# Reading a nanobody interface through its mutations

The target is a DUF3263 domain-containing protein from Actinomycetes.

Target sequence: MAELTDRDRAVLELESRGWRTAGAKEQAIRQELGISATRYYQLLGALLDRPEALAHAPVLVNRLRRVRQSRRDARQ

Starting nanobody, numbered sequentially along the chain: QVQLQESGGGLVQPGGSLRLSCAASGFDFGAHIMSWVRQAPEKGLEWVSTIDAFGDSTFYKDSVKGRFTVSRDNAKNTLYLQMNSLKPEDAAQYYCARTRMSPTDPSVIRILLRGQGTQVTVSS

Backbone model:
């Protein structure tokens, strides 16, 4: 089983914080990690389906999976 | 204990090369932007280079672009600066720093932590 990289853990940690606004989160992504918001969300999206990410941050990953599913369901 | 320890400084002739290293401990190195800053006598701190937390993007002060290369090895918690074609104006105390970068200007940084530095001397 492939372990999470430092990059994977950094993305999950930043996502786990209580962000007041999306703008504040995206500014912190740039300021703290030095990457674009687009790159960040690509990395986060790839993590959500990995069992290693669920094992590392189960509350966060389950919440994000539920949000993703709710968006799919509301498309009816 | 949160620490940054620079090494690799020394005396070189103009046109010479040095490779600086910075060993980090006590924090999750791979989750943070790192920068090199320098201070010459009677001058303030000057930003030199920044590397994103993942090693994907690098940024340089214009006067060192093409001569200096910043890199990192997150498995070893180590930051590097390869300095080629050194000039007398590059002589300074060089510091490794954990920083935050301006969201709009990568040359504007805020230092959160820095080491004691390593001296680079360039003499003809």
């Amino acid at each position: 089983m492939a372990e999470l990289t430092d990059r994977d853990r950094a993305v999950l940690e930043l996502e786990s914080r209580g962000w007041r606004t999306a703008g504040a989160k995206e500014q912190a992504i740039r300021q703290e990690l030095g990457i674009s918001a687009t790159r960040y969300y690509q990395l986060l999206g790839a993590l959500l389906d990995r069992p290693e990410a669920l094992a590392h941050a189960p509350v966060l990953v389950n919440r994000l999976r539920r949000v993703r599913q709710s968006r799919r369901d509301a498309r009816q | 204990q949160v620490q940054l320890q620079e090494s690799g400084g020394g005396l070189v002739q103009p046109g010479g090369s040095l490779r600086l290293s910075c060993a980090a401990s006590g924090f999750d190195f791979g989750a943070h932007i790192m920068s090199w800053v320098r201070q010459a006598p009677e001058k303030g701190l000057e930003w030199v280079s920044t590397i994103d937390a993942f090693g994907d993007s690098t940024f340089y002060k214009d006067s060192v672009k093409g001569r200096f290369t910043v890199s990192r090895d997150n498995a070893k918690n180590t930051l590097y600066l390869q300095m080629n074609s050194l000039k007398p104006e590059d002589a300074a105390q060089y510091y490794c720093a954990r920083t935050r970068m301006s969201p709009t200007d990568p040359s504007v940084i805020r230092i959160l932590l820095r080491g004691q530095g390593t001296q680079v001397t360039v003499s003809s």

Every structure and outcome here reflects a computational prediction of the interface, not a laboratory measurement.

## Trial 1: I33V

Problem: The starting nanobody is our parent sequence, meaning the best design so far, and has no reliable pose from which to read contacts. What does I33V, in CDR1, do to predicted binding?

Solution: Essentially nothing, and the parent sequence stays. Valine is one carbon smaller and still hydrophobic, and the pose remains uncertain.

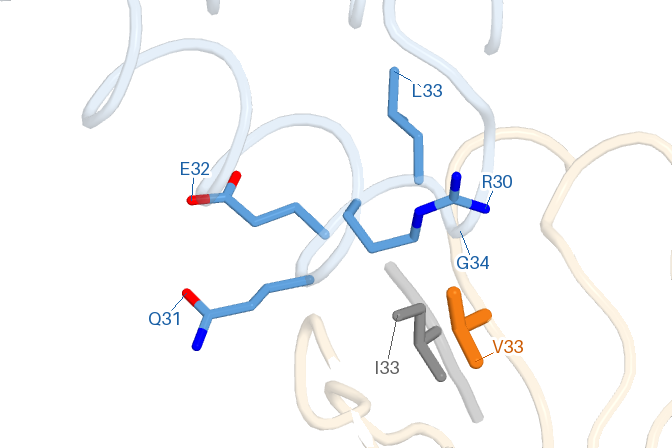
I33V near target R30 to G34, with the old side chain gray, the new one orange and target residues blue. Here and below, any dashes link polar atoms that lie close in one sampled model; only those that persist from model to model count as bonds in the text.

## Trial 2: A53W

Problem: Binder A53, in CDR2, has no assignable contacts. If A53W were the only difference, would predicted binding remain the same?

Solution: No, it would decrease. Tryptophan may be too bulky here, though neither design is placed well enough to tell.

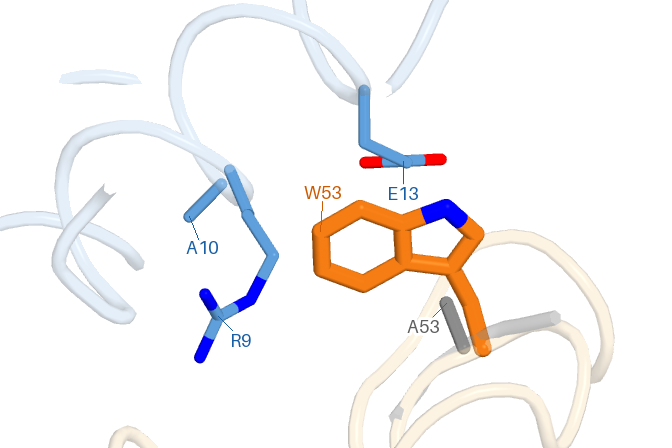
A53W with target R9, A10 and E13, the old binder laid onto the new pose.

## Trial 3: I33Y and R100H

Problem: I33Y and R100H put rings into CDR1 and CDR3, at positions whose partners are unknown. Is modelled binding tighter, looser or the same?

Solution: Looser. The pose is still unresolved, so contacts cannot explain the decline.

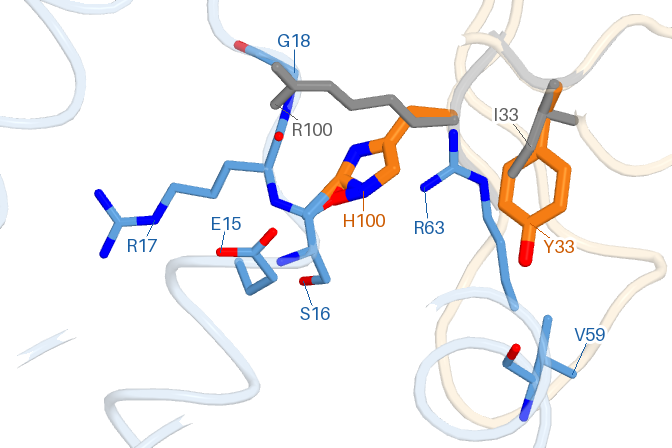
I33Y and R100H with target E15 to G18, V59 and R63, the old binder laid onto the new pose.

## Trial 4: G30H and P103N

Problem: G30H replaces a flexible CDR1 glycine and P103N a rigid CDR3 proline, neither with established contacts. How does predicted binding respond?

Solution: It stays about level, again without a dependable pose. Neither mutation is kept.

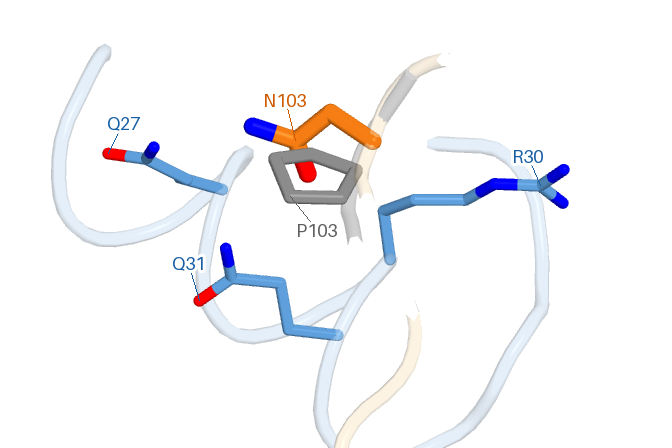
P103N beside target Q27, R30 and Q31.

## Trial 5: R100S

Problem: Binder R100 is long and positively charged, with no known partner. With R100S alone, would predicted binding remain the same?

Solution: No, it would increase, and R100S joins the parent sequence. A credible pose emerges, in which S100 just grazes target Q31. Since serine contributes so little contact, the gain probably comes from removing an ill-fitting arginine.

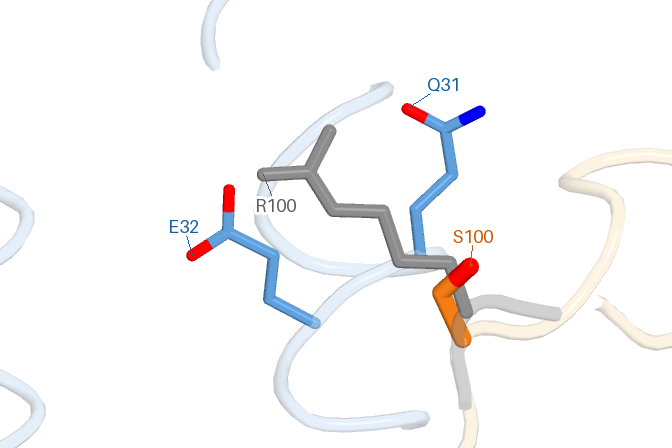
R100S beside target Q31 and E32.

## Trial 6: G30R and P103Q

Problem: The backbone of binder G30 hydrogen-bonds to target D6, while binder P103 rests against target Q27, R30 and Q31. What is your verdict on G30R with P103Q: tighter, looser or the same?

Solution: Far looser in the prediction, with no trustworthy pose. Losing either glycine's freedom or proline's rigidity could reshape a contacting loop.

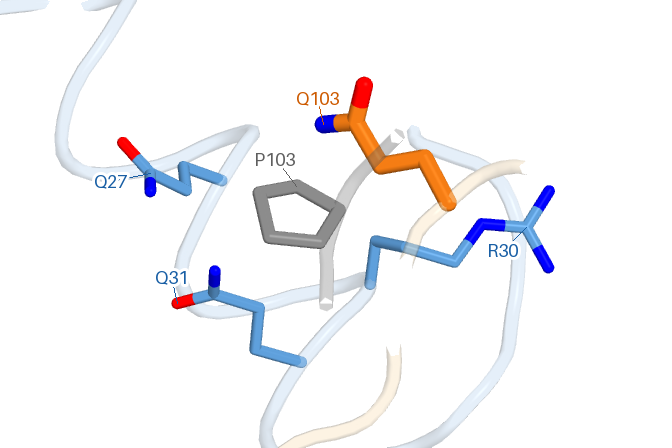
P103Q beside target Q27, R30 and Q31.

## Trial 7: G30S and F54I

Problem: Binder F54, in CDR2, nestles among target R7, L33, I35 and L43, and binder G30 bonds to target D6. What do G30S and F54I do to predicted binding?

Solution: They impair it severely, and the placement becomes uncertain. Isoleucine probably cannot cover this largely hydrophobic patch as an aromatic ring does, although G30S may share the blame.

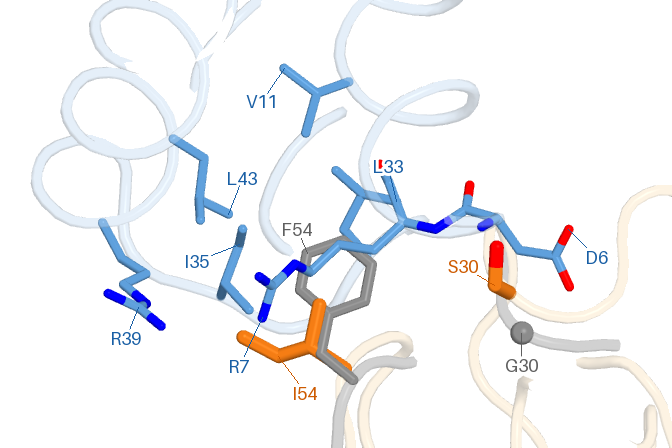
F54I and G30S with target D6, R7, V11, L33, I35, R39 and L43.

## Trial 8: A31G and D52S

Problem: Binder A31 brushes target D6, A10, E32 and L33, and binder D52 lies against target G34 and I35. Would predicted binding hold steady with A31G and D52S?

Solution: No, it would fall sharply, leaving no clear pose. Both mutations shrink side chains and may remove support from the loops, but their effects cannot be separated.

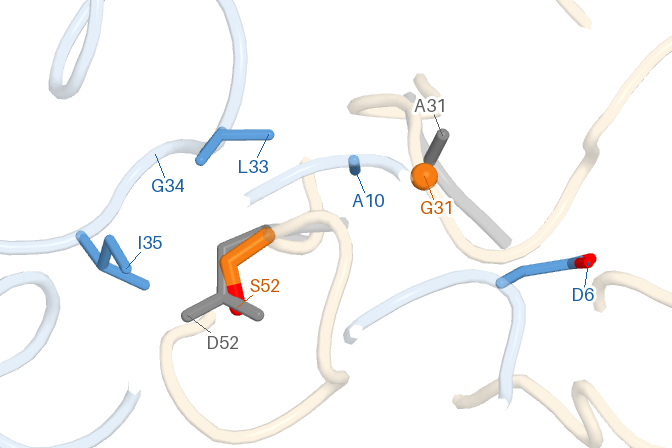
D52S and A31G with target D6, A10, L33, G34 and I35.

## Trial 9: D28T and S100K

Problem: Binder D28, in CDR1, makes no consistent contact, and binder S100 only skims target Q31. With D28T and S100K, is modelled binding tighter, looser or the same?

Solution: Tighter, and both mutations enter the parent sequence. T28 packs against target D6 and K100 lightly meets target Q31 and E32, though binder G30 loses its hydrogen bond to D6. Removing a negative charge and adding a positive one plausibly suits these acidic neighbours. It also suggests that charge alone is not arginine's drawback at position 100.

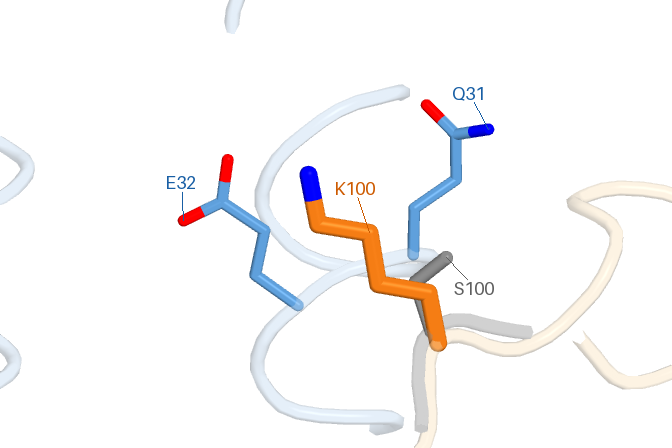
S100K beside target Q31 and E32.

## Trial 10: I33T

Problem: Binder I33 lies across target E32, L33 and G34, where a helix gives way to a loop. What does I33T do to predicted binding?

Solution: It weakens it greatly, and the pose becomes unreliable. Threonine resembles valine in shape but carries a hydroxyl. Valine's neutral result, albeit in a poorly placed design, hints that polarity costs more here than lost size.

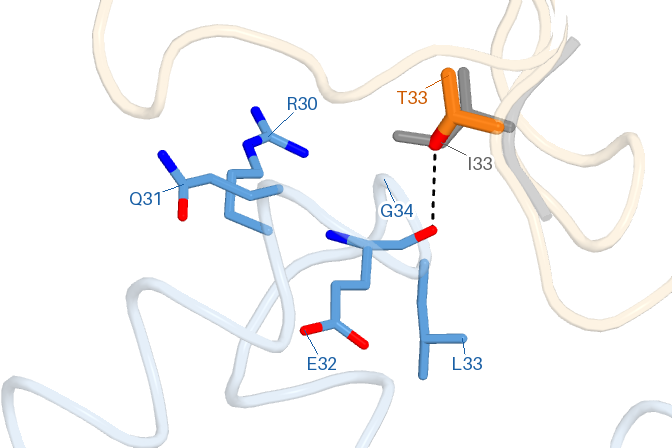
I33T beside target R30 to G34.

## Trial 11: D52M and A53N

Problem: Binder D52 contacts target G34 and I35, while binder A53 touches target L33 and shares a backbone hydrogen bond with it. Would D52M with A53N leave predicted binding unchanged?

Solution: No, it would drop steeply, with no convincing pose. Either larger side chain might crowd a spot where the two backbones approach closely.

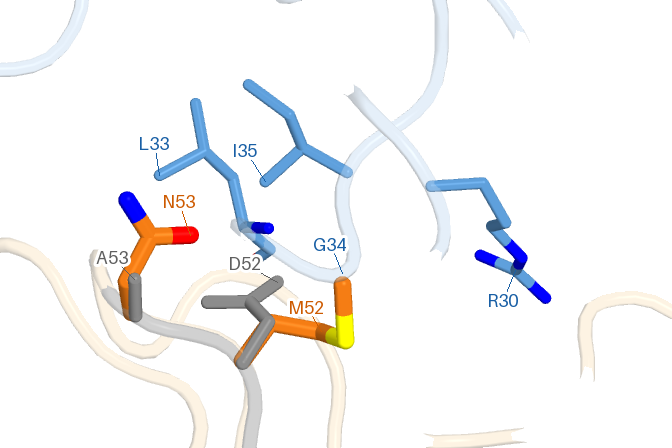
D52M and A53N with target R30, L33, G34 and I35, the variant laid onto the earlier design's pose.

## Trial 12: G30F and D52G

Problem: Binder G30 now only grazes target D6, and binder D52 sits on target G34 and I35. Your verdict on G30F with D52G: tighter, looser or the same?

Solution: Looser, as modelled. F30 packs against target D6 and A10, while G52 scarcely reaches target L33 and G34. Binder S57 gains a hydrogen bond to the G34 backbone, and target E32 gains a salt bridge with binder K100 and a backbone hydrogen bond with binder I33. However, binder T28 stops packing against D6, and I33 against E32 and G34. The lost packing may outweigh the added polar bonds.

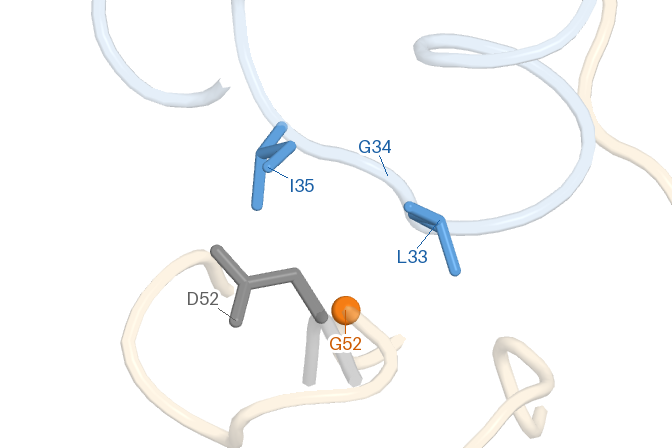
D52G beside target L33, G34 and I35.

## Trial 13: D52I

Problem: D52I makes the binder residue facing target G34 and I35 hydrophobic and branched near its backbone. What happens to predicted binding?

Solution: It weakens. I52 retains only G34. Binder A53 loses its hydrogen bond and packing with target L33, and binder I33 slips off G34, although binder G30 regains its bond to target D6. Aspartate seems to help seat its neighbours, which fits the declines in variants carrying serine, methionine or glycine here.

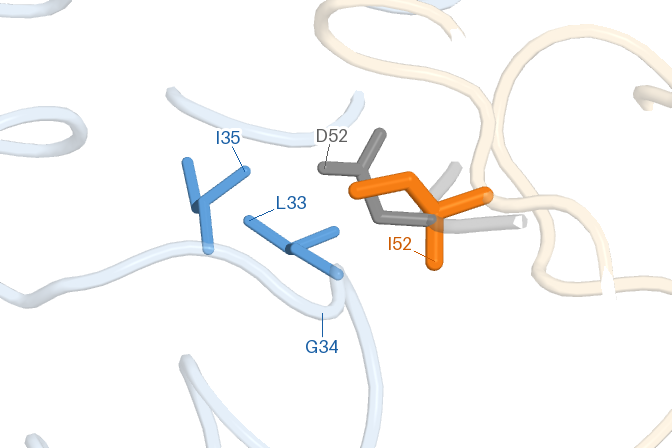
D52I beside target L33, G34 and I35.

## Trial 14: D56E and P103A

Problem: Binder D56, in CDR2, forms a salt bridge with target R39, and binder P103 now leans on target Q27 and Q31. If D56E and P103A were the only differences, would predicted binding remain the same?

Solution: No, it would increase greatly, and both pass into the parent sequence. E56 bridges to target R7 as well as R39, and A103 packs against target Q27 and R30. Glutamate's extra carbon probably brings both arginines within reach, while alanine may let CDR3 settle. Neither mutation is tested alone, so the credit stays with the pair.

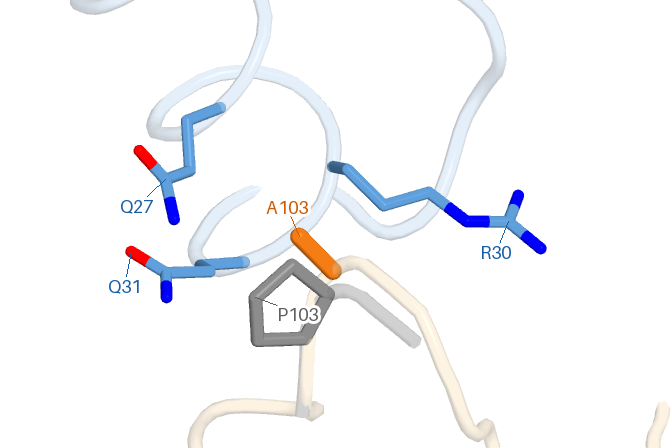
P103A beside target Q27, R30 and Q31.

## Trial 15: I33H and M101F

Problem: Binder I33 covers target E32, L33 and G34. Binder M101, in CDR3, also touches G34 and makes a backbone hydrogen bond with target Q31. Do I33H and M101F give tighter, looser or unchanged binding?

Solution: Much looser binding is predicted, without a settled pose. Rigid rings may fit poorly where two aliphatic side chains meet the same target glycine, though either mutation could be responsible.

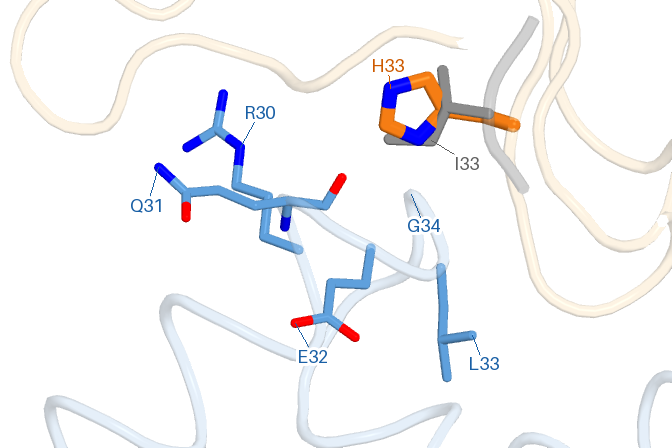
I33H beside target R30 to G34.

## Trial 16: A53V

Problem: Binder A53 holds target L33 through packing and a backbone hydrogen bond. Would predicted binding stay the same with the two extra methyl groups of A53V?

Solution: No, it would decrease greatly. V53 keeps both interactions, but neighbouring F54 loses its packing against target A10, V11 and L33. Position 53 apparently must stay small for that ring to seat, consistent with the tryptophan and asparagine variants.

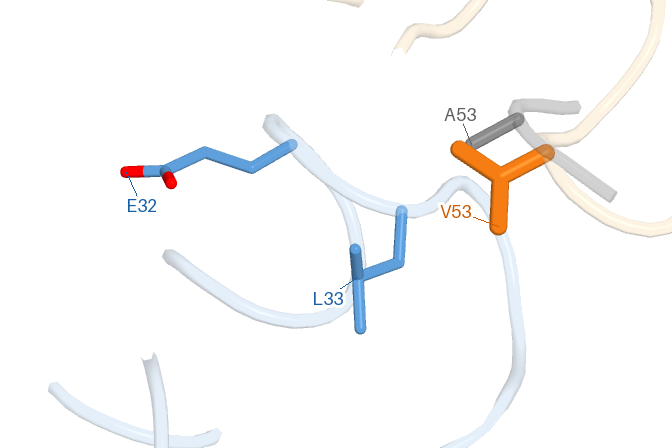
A53V beside target E32 and L33.

## Trial 17: M101E

Problem: Binder M101 pairs its backbone with target Q31 and rests on target G34. What does M101E do to predicted binding?

Solution: It impairs it badly, and no reliable pose remains. A carboxylate is costly to bury and might be repelled by nearby target E32. Together with the phenylalanine variant, this suggests a preference for a flexible, nonpolar side chain.

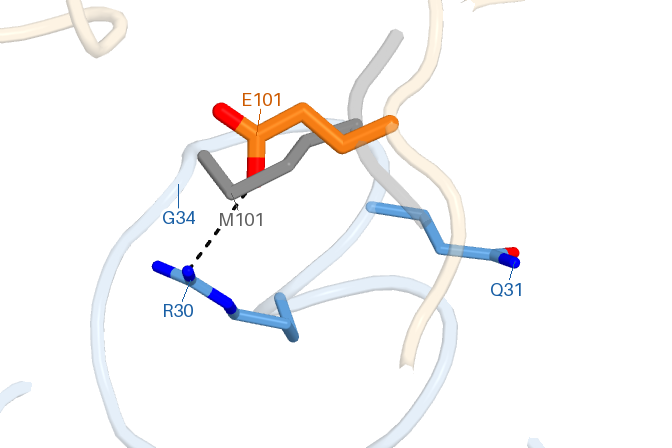
M101E beside target R30, Q31 and G34.

## Trial 18: A31L and F59I

Problem: Binder A31 makes glancing contact with target A10, E32 and L33, as binder F59, in CDR2, does with target R30 and G34. With A31L and F59I, is modelled binding tighter, looser or the same?

Solution: Far looser. L31 packs against target A10 and E13, I59 has no lasting contact, and binder M101 adds a hydrogen bond to target Q31. Meanwhile, binder F54 loses target V11 and binder A103 loses target R30. Either mutation may shift the nanobody enough to spoil existing packing.

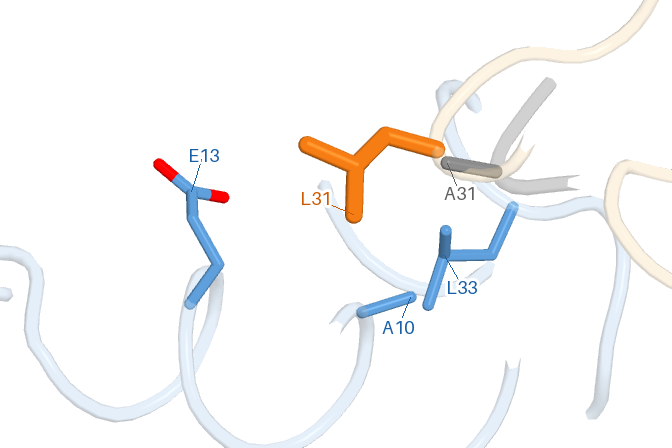
A31L beside target A10, E13 and L33.

## Trial 19: E56Q

Problem: Binder E56 forms salt bridges with target R7 and R39. E56Q keeps its length and removes its charge. How does predicted binding respond?

Solution: It falls sharply, and the pose becomes doubtful. With shape nearly unchanged, the negative charge is very likely what these arginines require.

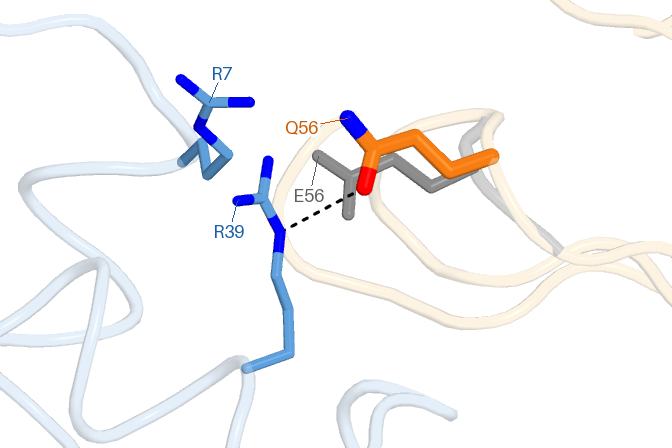
E56Q beside target R7 and R39.

## What this target wants from a binder

The best design overall comes from trial 14 and carries D28T, D56E, R100K and P103A. Its predicted binding is far better than the start's, and its interface is modelled with moderate confidence.

Final sequence: QVQLQESGGGLVQPGGSLRLSCAASGFTFGAHIMSWVRQAPEKGLEWVSTIDAFGESTFYKDSVKGRFTVSRDNAKNTLYLQMNSLKPEDAAQYYCARTKMSATDPSVIRILLRGQGTQVTVSS

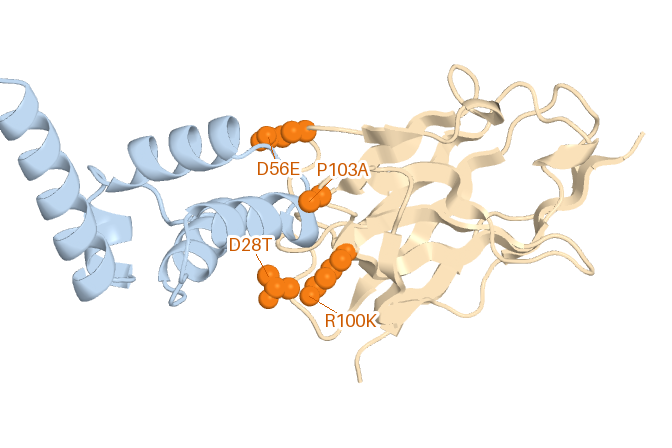
The final complex, with the target pale blue, the binder pale orange and side chains that differ from the start as orange spheres.

In CDR2, the predictions favor an aromatic F54 against target R7, A10, V11, L33, I35 and L43, and an acidic E56 reaching target R7 and R39. Beside them, they favor D52 on the target's G34 and I35 loop, and a small A53 bonded backbone to backbone with target L33.

Around target G34, they favor nonpolar side chains without rings, binder I33 and M101, the latter also bonding to the backbone of target Q31. Binder T28 on target D6, K100 on target E32 and A103 on target Q27 and R30 complete the interface, although each is supported only by a paired mutation.

The predictions argue against bulk at binder position 53, replacing D52, polar side chains at 33 or 101, arginine at 100 and loss of the charge at 56. They favor preserving the existing packing over adding contacts that disturb it.